# Substitutions in a minibinder against a bacterial acyl-CoA thioester hydrolase

Target, bacterial acyl-CoA thioester hydrolase: MGEKYKFYTPVRVRYADTDAQGHVFFSNYLIYFDQGLTDYLKAVDYSYDKLLQDGIDFFYVDAQCSYKGSARFDEVLNVHTRLTHIGNTSFTFQFAIYKAETDEFIASGRITAVAVSVETRRPVPVPEGLRRAVEVYEGEPLPA

Starting binder: SEESIDELAMQLQILLIELKRLKRRLEVLEDNGGDPEAIRRLQERVDQVEAAVARAEREVRIVRERADRDQ

In silico complex, binder last:
């Protein structure tokens, strides 16, 4: 909630995202986080497609979501995303979701991913290009 | 319980996201004329995750059905 975000993705809640009462089923917020993360990588000029072309993939090893409100069908959510930490082979994104119309805070979360070689499927160091791209975009260094 | 269903639903969603990324990766590799061995290994991984998704979907259904009976 006190986290500062330069980047967000507007996402419209679809009927398929909701339960019988019209509220987003809580695990479907991970879909919004994943969309925000993918768009964030494009925004910093180090897209998922670029990673794959460089022989690098990643997969999620941890995901957390903390819910404060709920969203309903056809509402627009602003999904704020920032890469906040790069370890050797791991990197962590943080998220905050607000209703676009009211700025009501809905949820926060984090996803930790591990970089792997497409060829060997073993963990590899996070590319230096990704660290540089994020630092340029955010205008400050990432913690080591 | 509701906590167990929630945990299973989160795990299922993580698997679904991974599956979507693997299928995208397979598509890109095929479109770029990738190494046939790399394509085969990636297809095997896709198959493994599809099986994990199917099992997770079954587990969610079983736990939900138990919860409904107990109501």
């Amino acid at each position: 909630m006190g986290e500062k975000y330069k980047f967000y993705t507007p996402v419209r809640v679809r009927y398929a995202d909701t339960d019988a009462q019209g509220h987003v089923f809580f695990s479907n917020y991970l879909i919004y986080f994943d969309q925000g993360l993918t768009d964030y990588l494009k925004a910093v000029d180090y897209s998922y497609d670029k990673l794959l072309q460089d022989g690098i993939d990643f997969f999620y090893v941890d995901a957390q979501c903390s819910y404060k409100g709920s969203a309903r069908f056809d509402e627009v959510l602003n999904v704020h995303t920032r890469l906040t930490h790069i370890g050797n082979t791991s990197f962590t994104f943080q998220f905050a979701i607000y209703k676009a119309e009211t700025d009501e805070f809905i949820a926060s979360g984090r996803i930790t991913a591990v970089a792997v070689s497409v060829e060997t499927r073993r963990p590899v160091p996070v590319p230096e290009g990704l660290r540089r791209a994020v630092e340029v975009y955010e205008g400050e260094p990432l913690p080591a | 319980s509701e906590e167990s269903i929630d945990e299973l639903a989160m795990q299922l969603q993580i698997l679904l996201i991974e599956l979507k990324r693997l299928k995208r990766r397979l598509e890109v590799l095929e479109d770029n004329g990738g190494d046939p061995e790399a394509i085969r290994r990636l297809q095997e991984r896709v198959d493994q995750v599809e099986a994990a998704v199917a099992r997770a979907e079954r587990e969610v259904r079983i736990v939900r059905e138990r919860a409904d009976r107990d109501q």

All structures here are computed, as is every judgment that a change strengthens, weakens or maintains binding.

## Candidate 1: Q13N, L22Q

The starting binder is the first template. In its first helix, Gln13 lies against target Ser27, Leu30 and Ile31 and hydrogen-bonds to Asn28, while Leu22 has no stable contact. What do Q13N and L22Q do?

Prediction: Affinity is expected to stay about level, and the template stands. Asn13 keeps the bond to target Asn28 and adds one to the Ser27 backbone, so a shorter amide seems tolerable. Gln22 only grazes target Asp57.

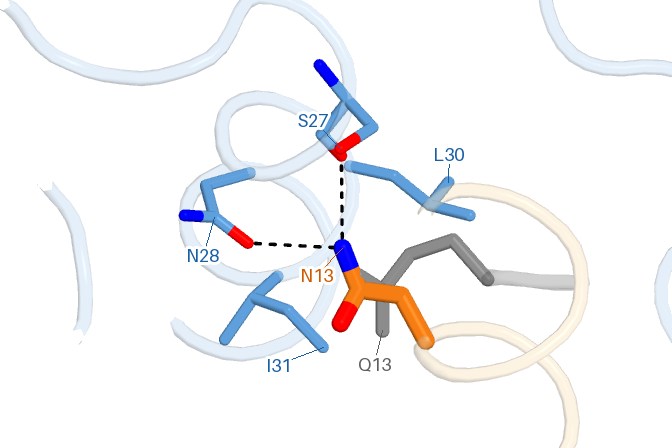
Q13N beside target Ser27, Asn28, Leu30 and Ile31, with the old side chain gray, the new one orange and target residues blue. Throughout, dashed lines are the polar contacts of just the one model drawn; the description keeps to bonds found in a majority of the models.

## Candidate 2: A9N

Binder Ala9, in helix 1, rests on target loop residue Phe25 and neighboring Phe26. How does asparagine compare?

Prediction: It is inferior by the score. The binder cannot be placed reliably; perhaps a short polar amide suits these rings poorly.

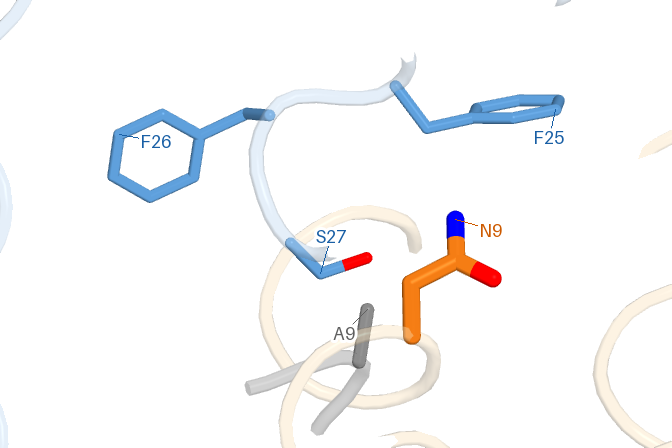
A9N near target Phe25, Phe26 and Ser27.

## Candidate 3: M10R

Binder Met10 lies against Phe26, Ser27 and Leu30 on a target helix. What happens with arginine?

Prediction: M10R is expected to reduce affinity greatly, and no dependable pose emerges. Burying a charge in this largely nonpolar patch is probably costly.

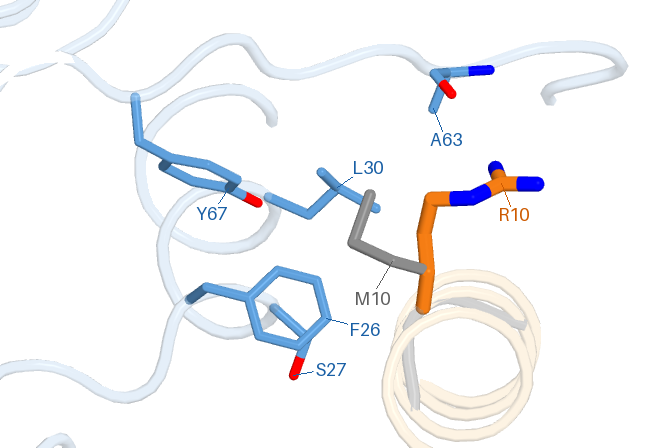
M10R overlaid on the template's pose, near target Phe26, Ser27 and Leu30.

## Candidate 4: A9E

Binder Ala9 touches target Phe25 and Phe26. How does glutamate fare there?

Prediction: A9E is expected to enhance affinity and joins the template. Glu9 touches the same rings, so the contacts do not explain the gain. Its carbon chain may pack better than asparagine's, and glutamate favors helices more.

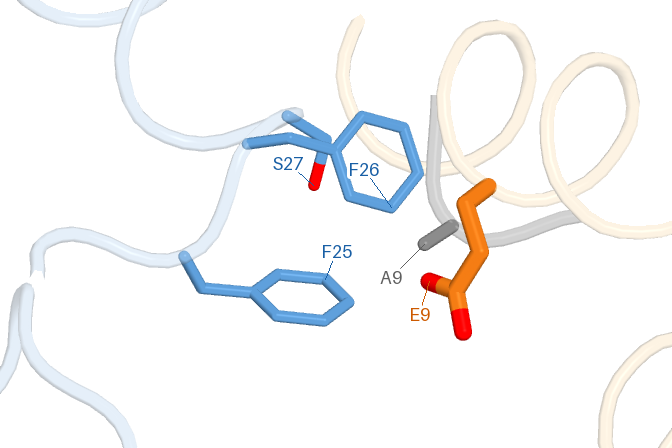
A9E near target Phe25, Phe26 and Ser27.

## Candidate 5: I17N, R21I, R25H

Binder Ile17 touches target Leu30 and Asp34. Farther along helix 1, Arg21 forms a salt bridge with target Asp34 and a hydrogen bond with Tyr60, and Arg25 pairs with target Asp57. What follows from replacing all three?

Prediction: The candidate is far inferior by the score, with no trustworthy placement. Lost salt bridges are a plausible cause, but the substitutions cannot be separated.

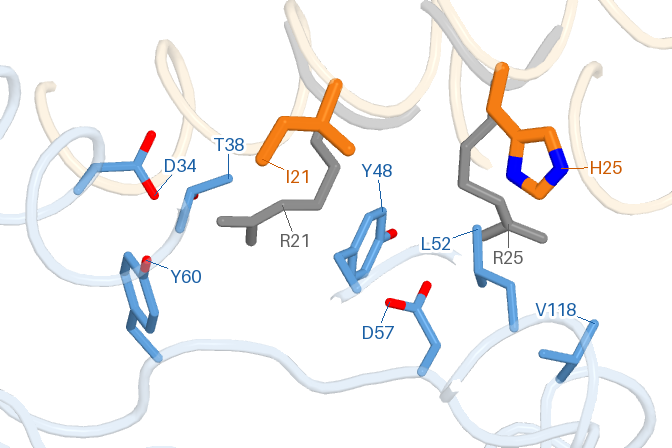
R21I and R25H overlaid on the template's pose, near target Asp34, Tyr48, Asp57 and Tyr60.

## Candidate 6: Q13L, N32Q, R45Y

Binder Gln13 hydrogen-bonds to target Asn28, Asn32 has no lasting contact, and Arg45, in helix 2, sits near the like-charged target Arg121. How does this trio perform?

Prediction: A large drop in affinity is expected, and the pose is uncertain. Leucine cannot make glutamine's hydrogen bond, which may be part of the reason.

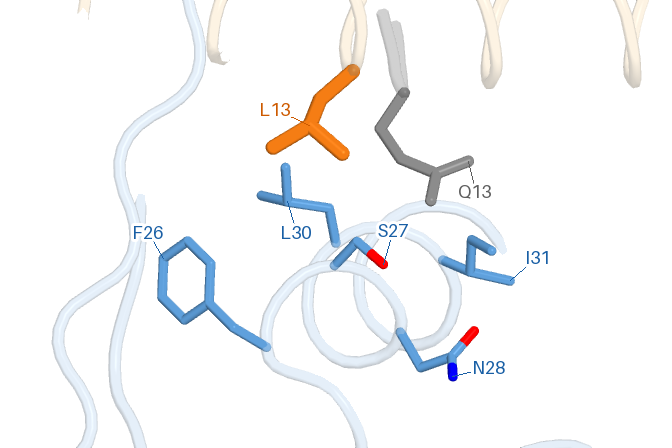
Q13L near target Ser27, Asn28, Leu30 and Ile31.

## Candidate 7: Q13R, I17F, R25D

Binder Gln13 and Ile17 both touch target Leu30, and Arg25 pairs with target Asp57. What do two larger side chains and a charge reversal bring?

Prediction: They are expected to reduce affinity sharply, leaving no reliable pose. Crowding near target Leu30 or repulsion from Asp57 could be responsible.

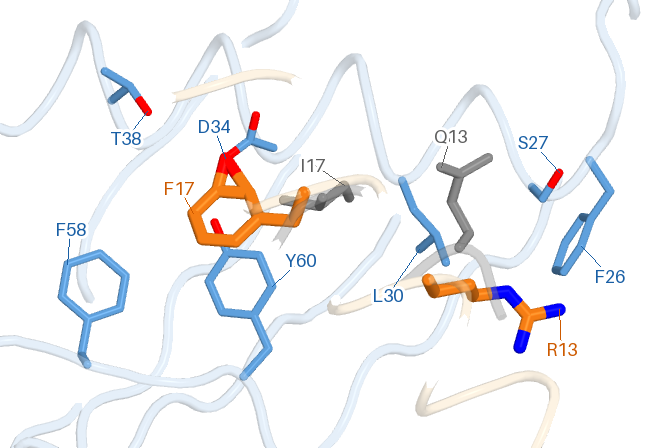
Q13R and I17F near target Ser27, Leu30, Asp34 and Tyr60.

## Candidate 8: R45F, V53I

In binder helix 2, Arg45 is close to target loop residue Arg121, while Val53 makes no regular contact. What is the effect of R45F with V53I?

Prediction: The pair is inferior by the score. Phe45 packs against target Arg121, and Ile53 stays off the interface. Binder Arg25 trades target Tyr48 for Val118, but the contacts offer no clear reason for the decline.

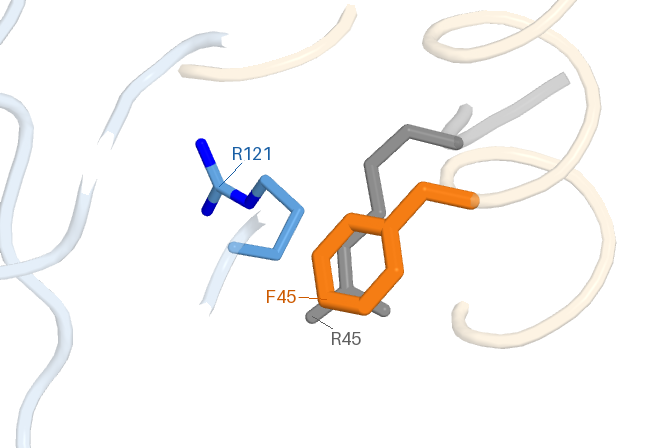
R45F beside target Arg121.

## Candidate 9: E18Q, V28K, R45F

Binder Glu18 forms a salt bridge with target Arg121, which also lies near binder Arg45. Val28, late in helix 1, has no stable partner. How do these substitutions combine?

Prediction: They are expected to enhance affinity greatly, and all three enter the template. Gln18 packs on target Phe59 and hydrogen-bonds to the Tyr60 backbone. Lys28 pairs with target Asp49, and Phe45 lies against target Phe59 and Arg121. Better coverage of this strand and less repulsion plausibly help, though no single substitution can take the credit.

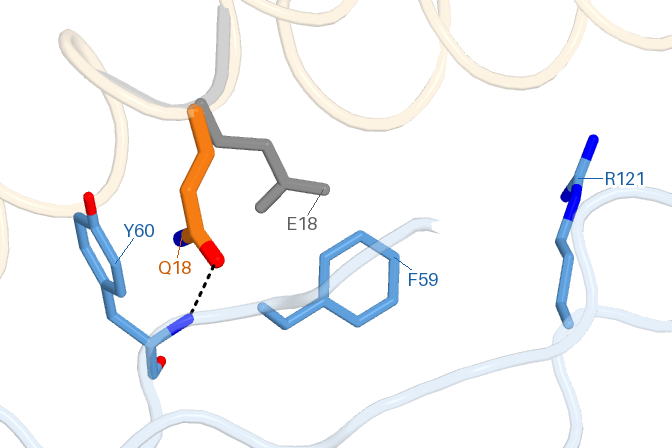
E18Q near target Phe59, Tyr60 and Arg121.

## Candidate 10: Q13H, K28N

Binder Gln13 bonds to target Asn28 and packs on Leu30 and Ile31, while binder Lys28 pairs with target Asp49. What do histidine and asparagine change?

Prediction: By the score, the result is far inferior. His13 touches and hydrogen-bonds to target Ser27 only, and binder Asn28 finds no steady partner. Either loss of contact may matter.

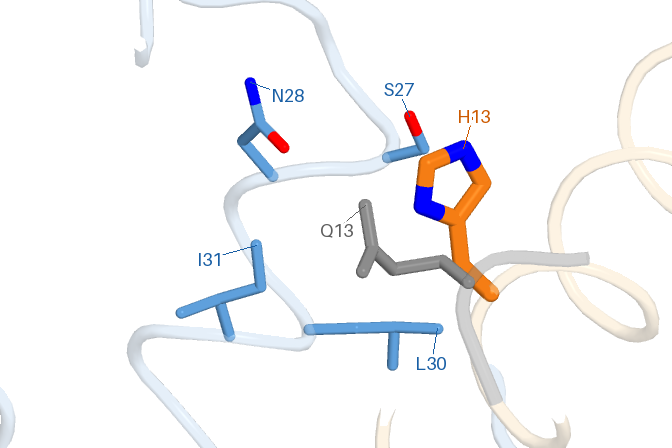
Q13H near target Ser27, Asn28, Leu30 and Ile31.

## Candidate 11: Q13I, I14V

Binder Gln13 bonds to target Asn28, and Ile14 touches Ala63 on a target strand. How do isoleucine and valine compare?

Prediction: They are expected to reduce affinity. Ile13 keeps target Ser27 and Leu30 but loses Asn28 and Ile31, and Val14 touches target Tyr60 instead of Ala63. The missing hydrogen bond may again contribute.

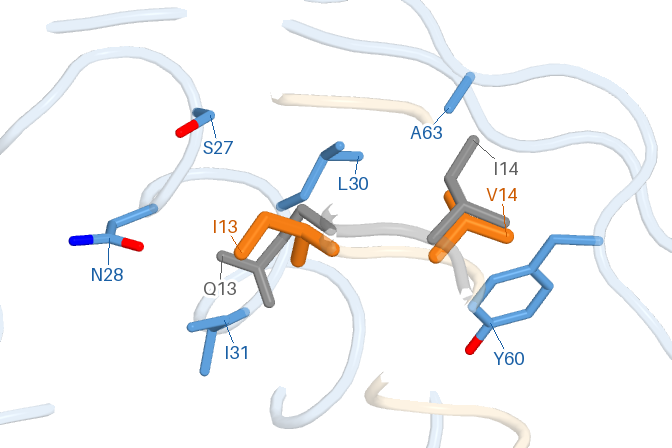
Q13I and I14V near target Asn28, Leu30, Tyr60 and Ala63.

## Candidate 12: F45R, Q48N

From binder helix 2, Phe45 lies against target Phe59 and Arg121, and Gln48 hydrogen-bonds to that arginine. What do F45R and Q48N do?

Prediction: The candidate is markedly inferior by the score. Arg45 loses target Phe59 and brings positive charge back beside Arg121, which the shorter Asn48 scarcely reaches. Both changes probably loosen this edge of the interface.

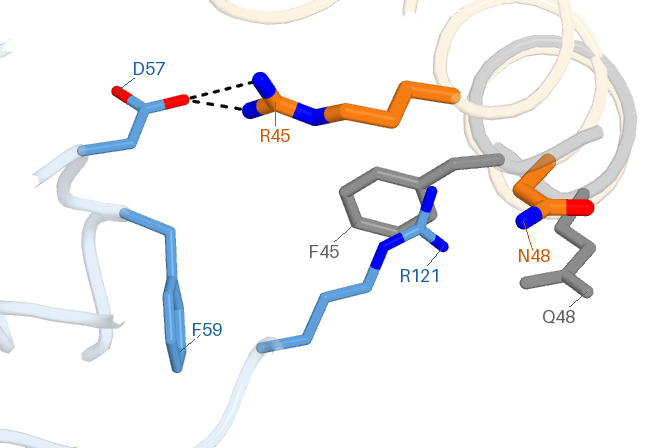
F45R and Q48N near target Asp57, Phe59 and Arg121.

## Candidate 13: M10Y, R21L, K28M

Binder Met10 covers target Phe26, Ser27 and Leu30, while Arg21 and Lys28 pair with target Asp34 and Asp49, respectively. How does this less charged surface fare?

Prediction: Affinity is expected to fall steeply, and the binder has no convincing pose. Leucine and methionine cannot form salt bridges, and tyrosine's bulk may add to the cost.

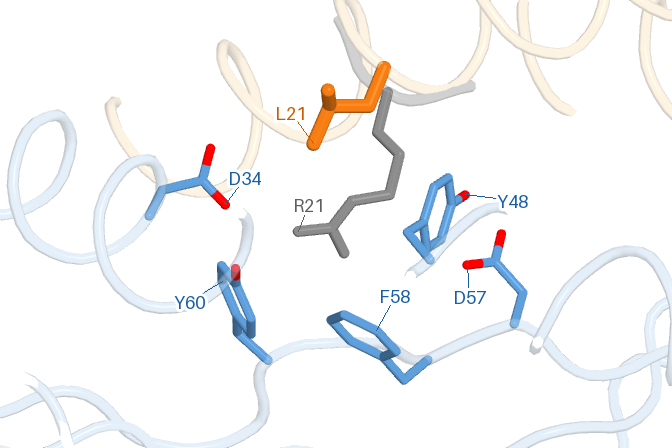
R21L overlaid on the template's pose, near target Asp34, Tyr48, Phe58 and Tyr60.

## Candidate 14: D6R, R24Y

Binder Asp6 and Arg24, both in helix 1, have no consistent contact in the current template. What comes of D6R and R24Y?

Prediction: The pair is superior by the score and is carried forward. Arg6 rests on target Phe26. Tyr24 packs against target Tyr48, Asp49 and Leu52 and hydrogen-bonds to Asp49, so its ring and hydroxyl seem suited to this mixed surface.

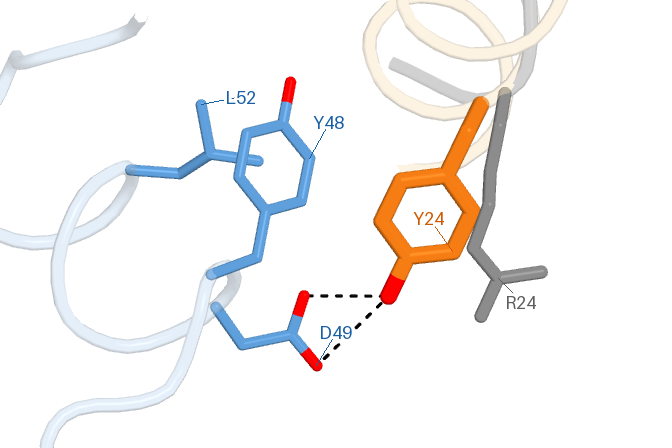
R24Y near target Tyr48, Asp49 and Leu52.

## Candidate 15: R6M, R41A

Binder Arg6 touches target Phe26, and Arg41, in helix 2, has no fixed partner. What happens with methionine and alanine?

Prediction: Affinity is expected to be essentially unchanged, so the template stays. Met6 also packs on target Phe26, suggesting that this contact needs length more than charge. Ala41 remains off the interface.

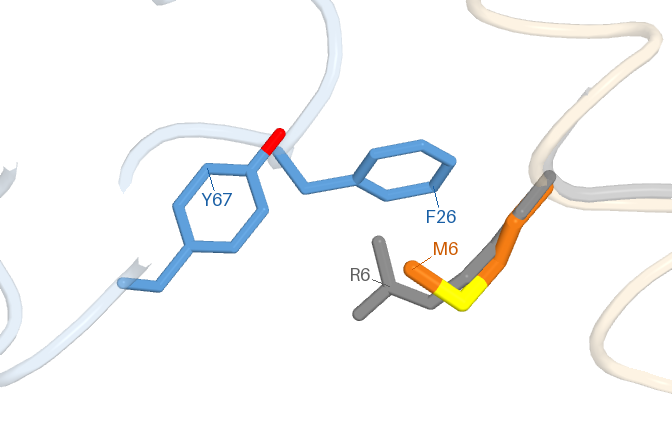
R6M near target Phe26 and Tyr67.

## Candidate 16: R25I

Binder Arg25 forms a salt bridge with target Asp57 and packs against Leu52 and Val118. How does isoleucine compare?

Prediction: R25I alone is expected to reduce affinity greatly. Ile25 still touches target Leu52 and Asp57 but loses the salt bridge and Val118, while binder Leu22 and Phe45 lose target Phe59. Arginine's charge and reach both appear useful.

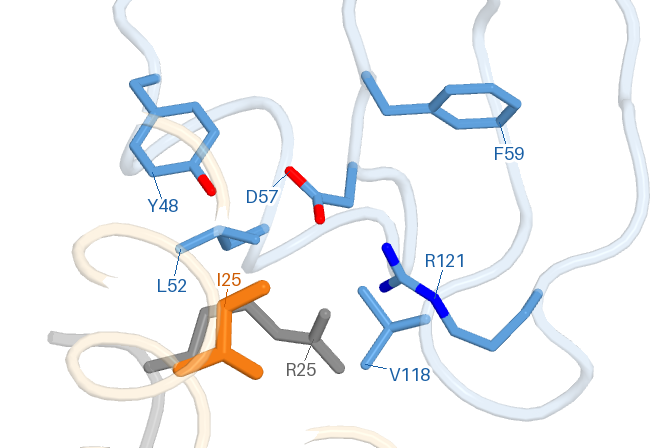
R25I near target Leu52, Asp57, Phe59 and Val118.

## Candidate 17: R21E

Binder Arg21 pairs with target Asp34, packs among Tyr48, Phe58 and Tyr60, and hydrogen-bonds to Tyr60. What does reversing its charge do?

Prediction: R21E is far inferior by the score, with no credible pose. Glutamate likely turns attraction to target Asp34 into repulsion.

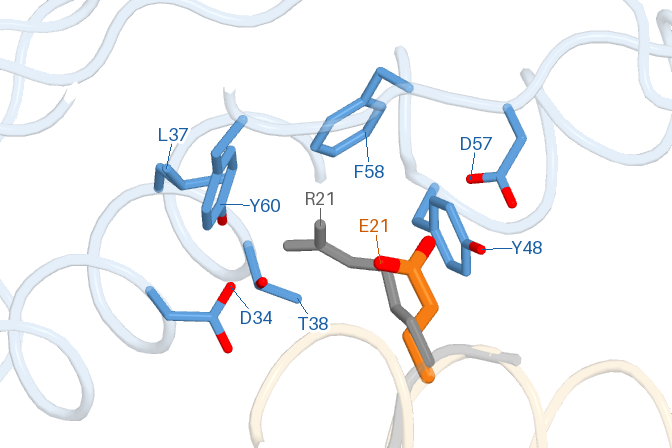
R21E overlaid on the template's pose, near target Asp34, Tyr48, Phe58 and Tyr60.

## What this target wants from a binder

Candidate 14 is the best overall, carrying D6R, A9E, E18Q, R24Y, V28K and R45F. It is far superior to the start by the score, and its interface is predicted with confidence.

Final binder: SEESIRELEMQLQILLIQLKRLKYRLEKLEDNGGDPEAIRRLQEFVDQVEAAVARAEREVRIVRERADRDQ

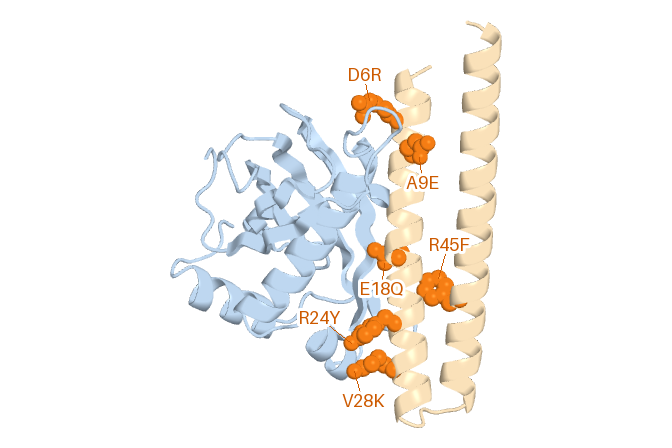
The final complex, with the target pale blue, the binder pale orange and side chains that differ from the start as orange spheres.

The predictions favor arginine at binder positions 21 and 25, facing target Asp34 and Asp57. Single substitutions support both.

Along the target surface from Phe25 to Asp34, they favor a long side chain at binder position 6, glutamate at 9, methionine at 10 and an amide at 13 that can bond to target Asn28. Binder Ile17 completes this stretch, though it is never varied alone.

Binder Gln18 and Phe45 join Leu22 over target Phe59, and binder Tyr24 covers target Tyr48, Asp49 and Leu52. These substitutions and Lys28 are favored only in combinations, and the Lys28 salt bridge is not among the final model's contacts.

The predictions argue against asparagine at binder position 9, arginine at 10, an acid at 21 and isoleucine at 25. Less directly, they disfavor giving up the amide at 13 or returning positive charge to 45, beside target Arg121.